Client: How does the starting nanobody sit on its target, a bacterial carrier domain-containing protein?

Target: MRLAALPLTPNGKLDRKALPAPDDSAASSQPFEAPCGEVEERLARIWSELLDLPRVGRHDDFFALGGHSLLAVRLIERMRHEDLHADVASIFTAVSLAELARATTRLKEILL

Starting design: EVQLVESGGGLVQAGGSLRLSCVASGINSNLERMAWYRQPPGNERDWVATIVRDMTAYADSVKGRFTVSRDNAKNTLYLQMNSLEPEDTATYYCWDVLRRIWGQGTLVTVSS

Structure prediction before any mutation:
Amino acid sequence: MRLAALPLTPNGKLDRKALPAPDDSAASSQPFEAPCGEVEERLARIWSELLDLPRVGRHDDFFALGGHSLLAVRLIERMRHEDLHADVASIFTAVSLAELARATTRLKEILL
Amino acid sequence: EVQLVESGGGLVQAGGSLRLSCVASGINSNLERMAWYRQPPGNERDWVATIVRDMTAYADSVKGRFTVSRDNAKNTLYLQMNSLEPEDTATYYCWDVLRRIWGQGTLVTVSS
Repeated sequence: MRLAALPLTPNGKLDRKALPAPDDSAASSQPFEAPCGEVEERLARIWSELLDLPRVGRHDDFFALGGHSLLAVRLIERMRHEDLHADVASIFTAVSLAELARATTRLKEILL
Repeated sequence: EVQLVESGGGLVQAGGSLRLSCVASGINSNLERMAWYRQPPGNERDWVATIVRDMTAYADSVKGRFTVSRDNAKNTLYLQMNSLEPEDTATYYCWDVLRRIWGQGTLVTVSS
């Protein structure tokens, strides 16, 4: 994060790629539930790629999973490239993938 | 229980400045993810700004004029509002994103 590629805990230890899924589930207060529907699935793929995680559930929170200012900018860019539109407010205030998805529309829907 | 109380609103001339405060109280109060919204008279509540950890984001209408910040020692969120315009007239609310708690609001009136 502040030191570039890897998010750190307040105690300065992190190796998310080497850790089993249980530590990743600590960043989510809910059990894993797979994305539901096309928008959630596309956002989950974008999030997993940006956050370098093996999977993202519909109750996961972008910022709790390690999202930071650079990743938020990239998220916005990636969403635009896939014709997904959400208000900037929703990107920064949504607390779950599902919540962001509900606030996201496909670009073709906007043009209708 | 966490409570949010806004203050600092009032009547100000166009071009003037105000600083709003939002004091958080209660067990486990945390200002890591906070937002400012405003509700102009007779209108819906609009997003103004968000702070997440060290990241800030602003609505286009206030970018460059408003600055959100926080003082964790005082459990206080701030909104510095400069170059105020009559269109900024609204009741301003702080919002705890994770807890989904609104403050009571503080009225800002900008006269031309």

Consultant: Structures and effects on binding are all computed here, not measured. Numbering is sequential along each chain, not an antibody scheme. The binder's CDR2 covers target Phe63 and Phe92, and framework Trp47 rests on target Val88 and Ala89. Binder Arg33 (CDR1) and Arg100 (CDR3) form salt bridges with target Asp61 and Glu99, respectively. Each trial alters the best design so far, the template.

Client: Is my colleague right that p.Arg33Lys, p.Thr50Trp, p.Val52Leu and p.Val97Lys together weaken predicted binding?

Consultant: Yes, greatly. No reliable pose emerges. The original residues touch target Asp61, Phe63, Phe92 and Thr93, so much of the interface changes at once and no single replacement can be blamed.

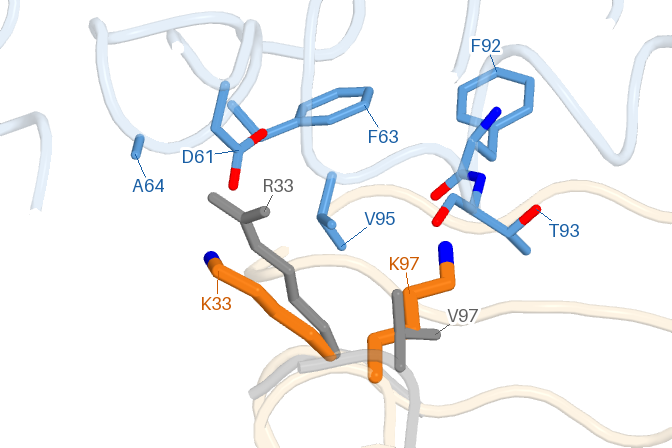
Replacements p.Arg33Lys and p.Val97Lys, overlaid on the template's pose near target Asp61 and Thr93, with old side chains gray, new ones orange and target residues blue. In every panel, a dashed line is a polar contact in that particular model; only those that persist from model to model count as bonds in the text.

Client: Is p.Met55Ile a gain or a loss?

Consultant: Seemingly neither; the prediction is a wash. In CDR2, isoleucine keeps methionine's contacts with target Phe63, His68, Ser69 and Phe92, missing only Ala72, which appears dispensable. The template stays.

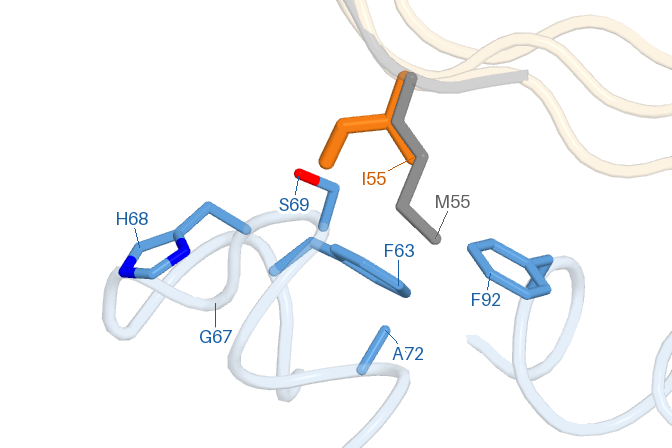
Replacement p.Met55Ile beside target Phe63, His68, Ser69, Ala72 and Phe92.

Client: Would p.Thr50Gln count as affinity-maturing?

Consultant: No, it sharply erodes predicted affinity. Threonine in CDR2 lies against target Phe92, whereas glutamine yields no dependable pose. A longer polar side chain may not fit beside that ring.

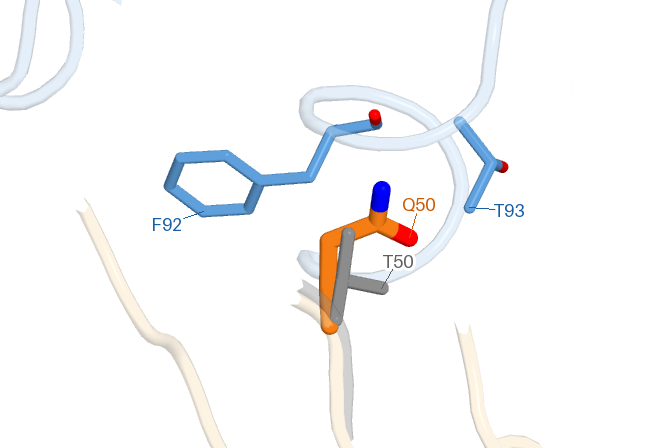
Replacement p.Thr50Gln, overlaid on the template's pose near target Phe92 and Thr93.

Client: Are p.Arg53Tyr, p.Asp54Asn, p.Ala57Thr and p.Val97Thr predicted to improve on the template?

Consultant: No, a step backward, with the pose uncertain. In the template, Arg53 hydrogen-bonds to the target backbone at Phe63 and Gly67, Ala57 and Val97 touch target Phe92 and Thr93, and Asp54 has no lasting contact. Their effects cannot be separated.

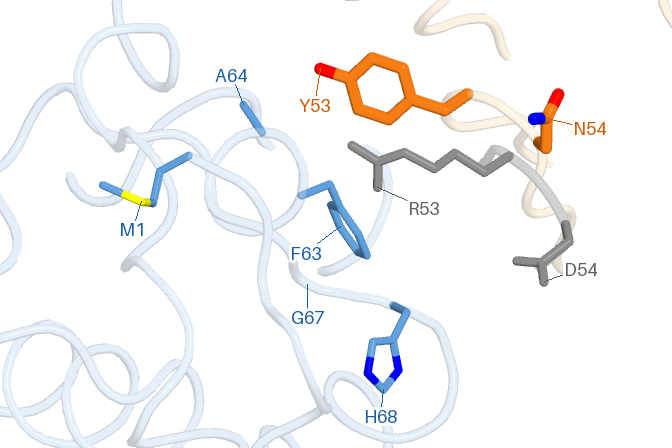
Replacements p.Arg53Tyr and p.Asp54Asn near target Phe63, Gly67 and His68.

Client: My colleague expects p.Ala57Trp to bind more poorly. Does it?

Consultant: Yes, in the model. Tryptophan retains alanine's contact with target Phe92 and adds Phe63, but binder Met55 loses Ala72 and Phe92. The large ring may crowd this part of CDR2.

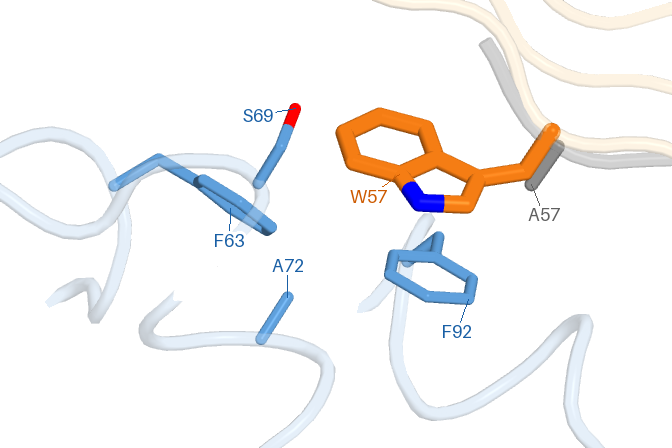
Replacement p.Ala57Trp near target Phe63, Ala72 and Phe92.

Client: Do p.Val52Ile, p.Ala57Ile, p.Leu98Gly and p.Arg100Lys amount to a gain or a loss?

Consultant: A predicted loss. Val52 and Ala57 normally touch target Phe63 and Phe92, Leu98 grazes target Asp61 and Val95, and Arg100 pairs with target Glu99. The variant lacks a trustworthy pose, so contacts cannot identify the cause.

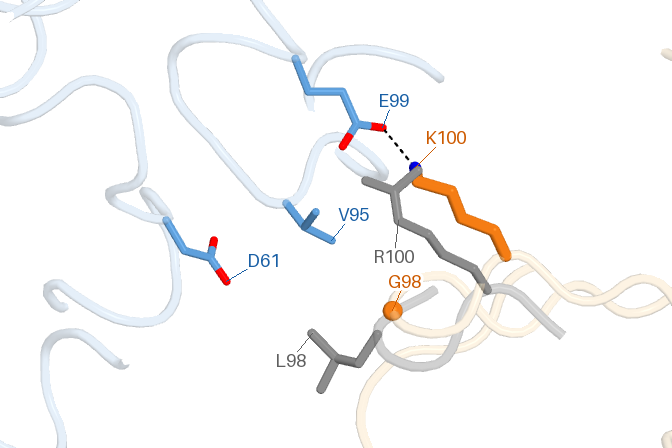
Replacements p.Arg100Lys and p.Leu98Gly near target Asp61, Val95 and Glu99.

Client: Would p.Val97Pro mature affinity?

Consultant: Yes, computed affinity rises, and this becomes the template. Valine touches target Thr93, while proline also reaches Val95. Binder Thr50 gains a hydrogen bond to Thr93, and Leu98 settles against Val95. Proline's ring may hold CDR3 in a suitable shape, even though binder Met55 loses Ala72 and Phe92, and Arg100 nears the like-charged target Arg102.

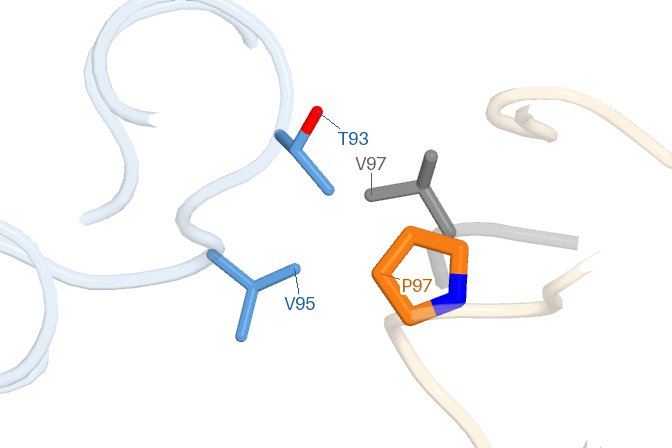
Replacement p.Val97Pro beside target Thr93 and Val95.

Client: Is p.Ala57Val with p.Arg100Lys a predicted improvement?

Consultant: Yes, and both carry forward. Valine keeps the contact with target Phe92. Lysine preserves the salt bridge to target Glu99 without lying close to Arg102, and binder Arg33 now reaches target Val95. Reduced repulsion or snugger packing could explain it, but neither replacement is tested alone.

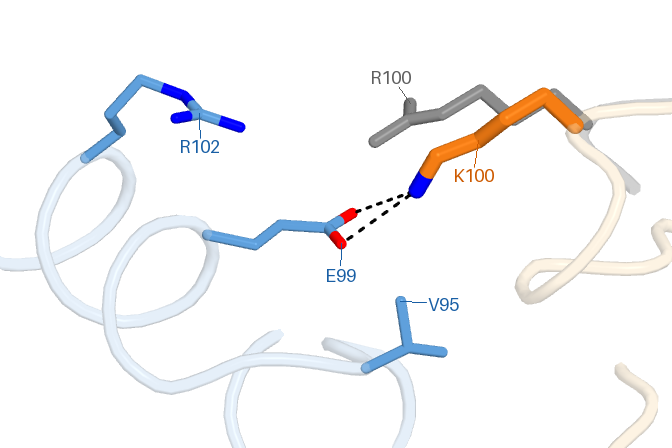
Replacement p.Arg100Lys near target Val95, Glu99 and Arg102.

Client: Is my colleague right that p.Asn30His, p.Val52Ile, p.Met55Ile and p.Leu98Asn bind more poorly than the template?

Consultant: No, predicted binding is stronger, and all four join the template. Ile52 adds target Phe92 to valine's Phe63 contact, while Ile55 trades target Ser69 for Phe92. His30, previously an asparagine without steady contact, brushes target Asp23. Asn98 only skims target Asp61 and Val95, where leucine rests on Val95, and binder Arg53 loses its packing against Phe63. Better coverage of Phe92 may help, though credit belongs to the group.

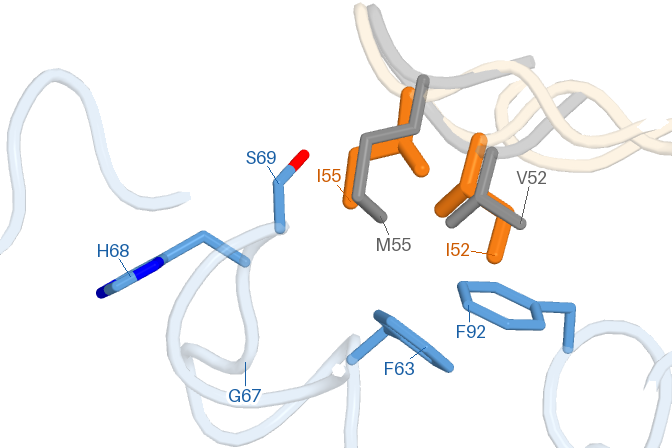
Replacements p.Met55Ile and p.Val52Ile near target Phe63, His68 and Phe92.

Client: Is p.Arg33Met a gain or a loss?

Consultant: A large predicted loss, with no credible pose. In the template, this arginine pairs with target Asp61, lies against Phe63, Thr93 and Val95, and hydrogen-bonds to the backbone of Thr93 and Ala94. Methionine offers length but neither charge nor hydrogen-bond donors, which probably explains the drop.

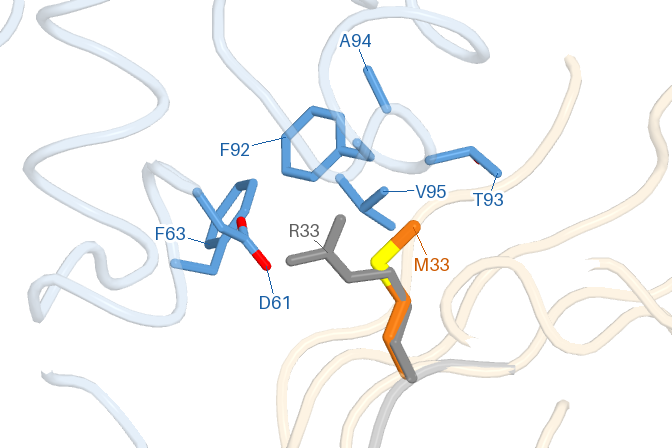
Replacement p.Arg33Met, overlaid on the template's pose near target Asp61, Thr93 and Ala94.

Client: Would p.Glu32Lys with p.Arg33Gly mature affinity?

Consultant: No, modelled affinity falls steeply and the pose is unresolved. Lysine might relieve the repulsion between binder Glu32 and target Asp23, but glycine removes the whole Arg33 side chain. That likely dominates, and the effect of Lys32 remains unknown.

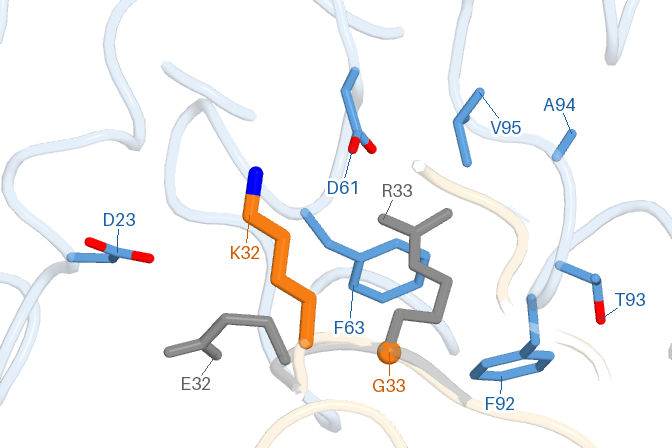
Replacements p.Arg33Gly and p.Glu32Lys, overlaid on the template's pose near target Asp23 and Asp61.

Client: Is p.Arg53Tyr alone predicted to be an improvement?

Consultant: No, a step backward. Tyrosine leans on target Phe63 but lacks arginine's hydrogen bonds to the backbone of Phe63 and Gly67. The pose shifts, and binder Pro97 leaves target Val95. Those bonds seem to help position the binder.

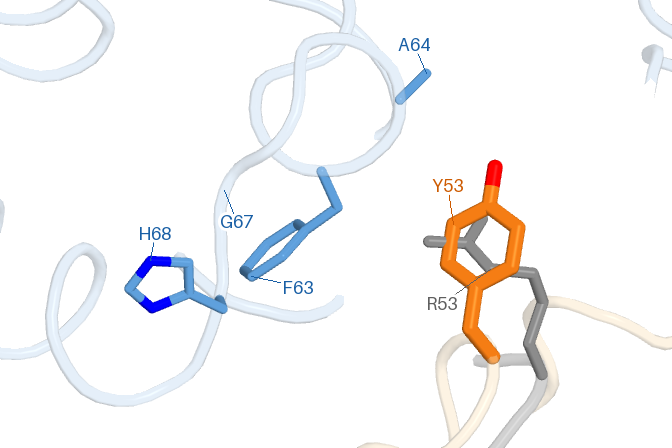
Replacement p.Arg53Tyr near target Phe63 and Gly67.

Client: My colleague thinks p.Val57Trp weakens binding. Is that so?

Consultant: Yes, by a wide predicted margin. Tryptophan keeps target Phe92 and adds Val73, but binder Arg33, Ile55 and Pro97 lose target Phe63, Phe92 and Val95, respectively. Again, bulk here appears to unsettle the surrounding interface.

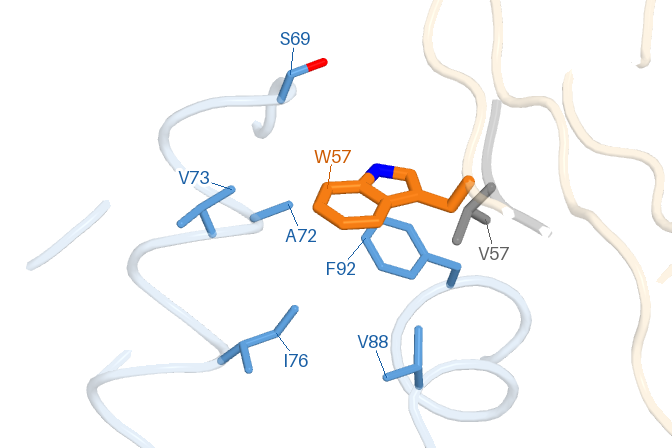
Replacement p.Val57Trp near target Val73 and Phe92.

Client: Are p.Arg53Glu, p.Ile55Thr, p.Pro97Ile and p.Asn98Val a gain or a loss?

Consultant: A heavy loss in the model. Glu53 gives up the backbone bonds, Thr55 touches only target Ser69 instead of three aromatic residues, Ile97 keeps target Thr93 but not Val95, and Val98 remains marginal. The binder shifts, its Arg33 losing target Ala94 and Val95 and its Thr50 losing the bond to Thr93. Several losses probably add up.

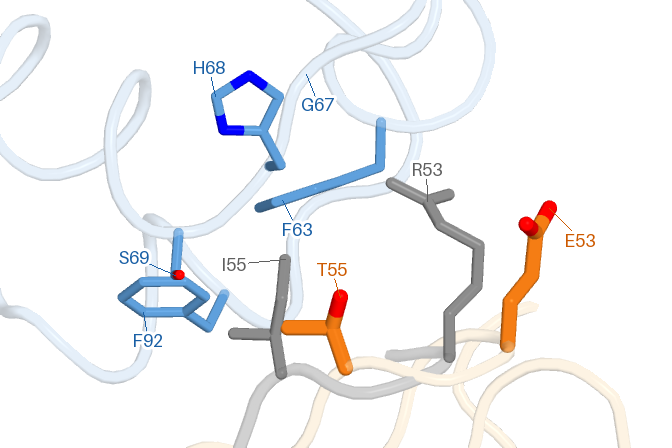
Replacements p.Ile55Thr and p.Arg53Glu near target Phe63, Gly67, Ser69 and Phe92.

Client: Would p.Glu32Tyr, p.Arg33Gln, p.Ile52Val and p.Asn98Ala be affinity-maturing?

Consultant: No, expected affinity drops sharply, leaving no convincing pose. Glu32 and Asn98 offer little favorable contact, whereas Ile52 spans target Phe63 and Phe92. Neutral glutamine cannot reproduce the salt bridge to target Asp61, making it the likeliest cause, though not an isolated one.

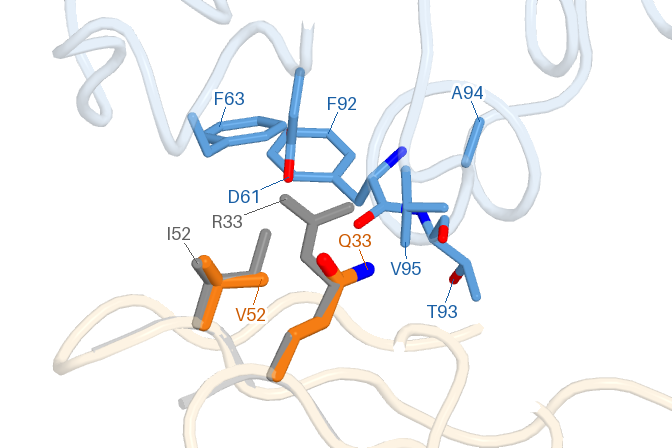
Replacements p.Arg33Gln and p.Ile52Val, overlaid on the template's pose near target Asp61, Phe63 and Phe92.

Client: Is p.Lys100Pro predicted to improve on the template?

Consultant: No, a setback. Lysine's salt bridge to target Glu99 disappears, and proline makes no stable contact. Binder Arg33 and Ile55 also lose target Phe63 and Phe92. The missing charge, and perhaps a constrained backbone, could be responsible.

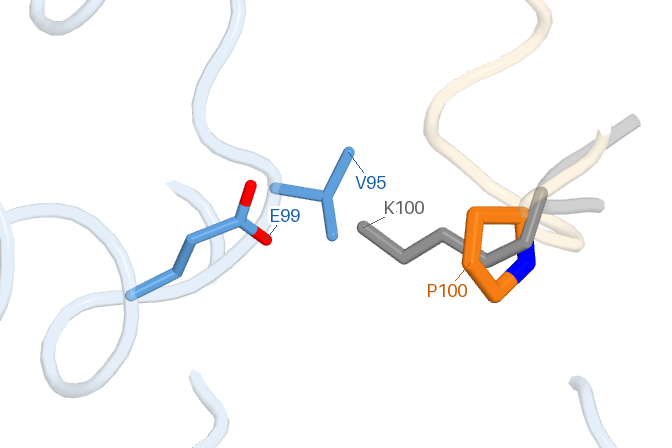
Replacement p.Lys100Pro near target Val95 and Glu99.

Client: Which design is best overall?

Consultant: The one carrying p.Asn30His, p.Val52Ile, p.Met55Ile, p.Ala57Val, p.Val97Pro, p.Leu98Asn and p.Arg100Lys. It is predicted to bind far better than the start, with a confidently modelled interface.

Final design: EVQLVESGGGLVQAGGSLRLSCVASGINSHLERMAWYRQPPGNERDWVATIIRDITVYADSVKGRFTVSRDNAKNTLYLQMNSLEPEDTATYYCWDPNRKIWGQGTLVTVSS

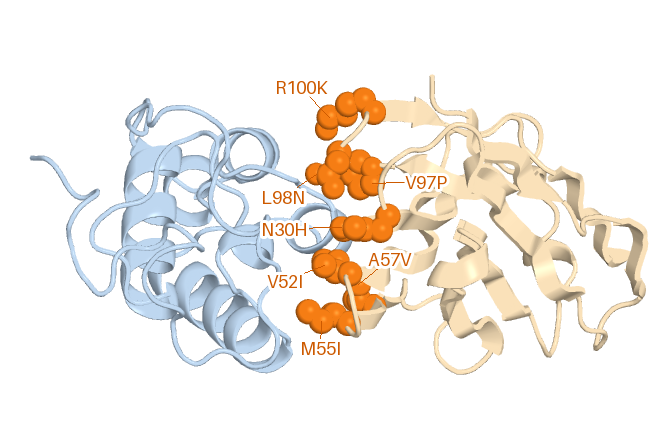
The final complex, with the target pale blue, the binder pale orange and side chains that differ from the start as orange spheres.

Client: What does this target want from a binder?

Consultant: The predictions favor compact hydrophobic side chains around target Phe63 and Phe92: isoleucine at binder 52, isoleucine or methionine at 55, and valine at 57, with Trp47 covering target Val88 and Ala89. They favor a small threonine at binder 50, bonded to target Thr93, and proline at 97 against Thr93 and Val95.

Three positive binder residues appear to anchor that surface: Arg33 for target Asp61 and the backbone of Thr93 and Ala94, Arg53 for the backbone of Phe63 and Gly67, and Lys100 for Glu99. The predictions argue against replacing either arginine, putting longer side chains at 50 or tryptophan at 57, and exchanging the charge at 100 for proline.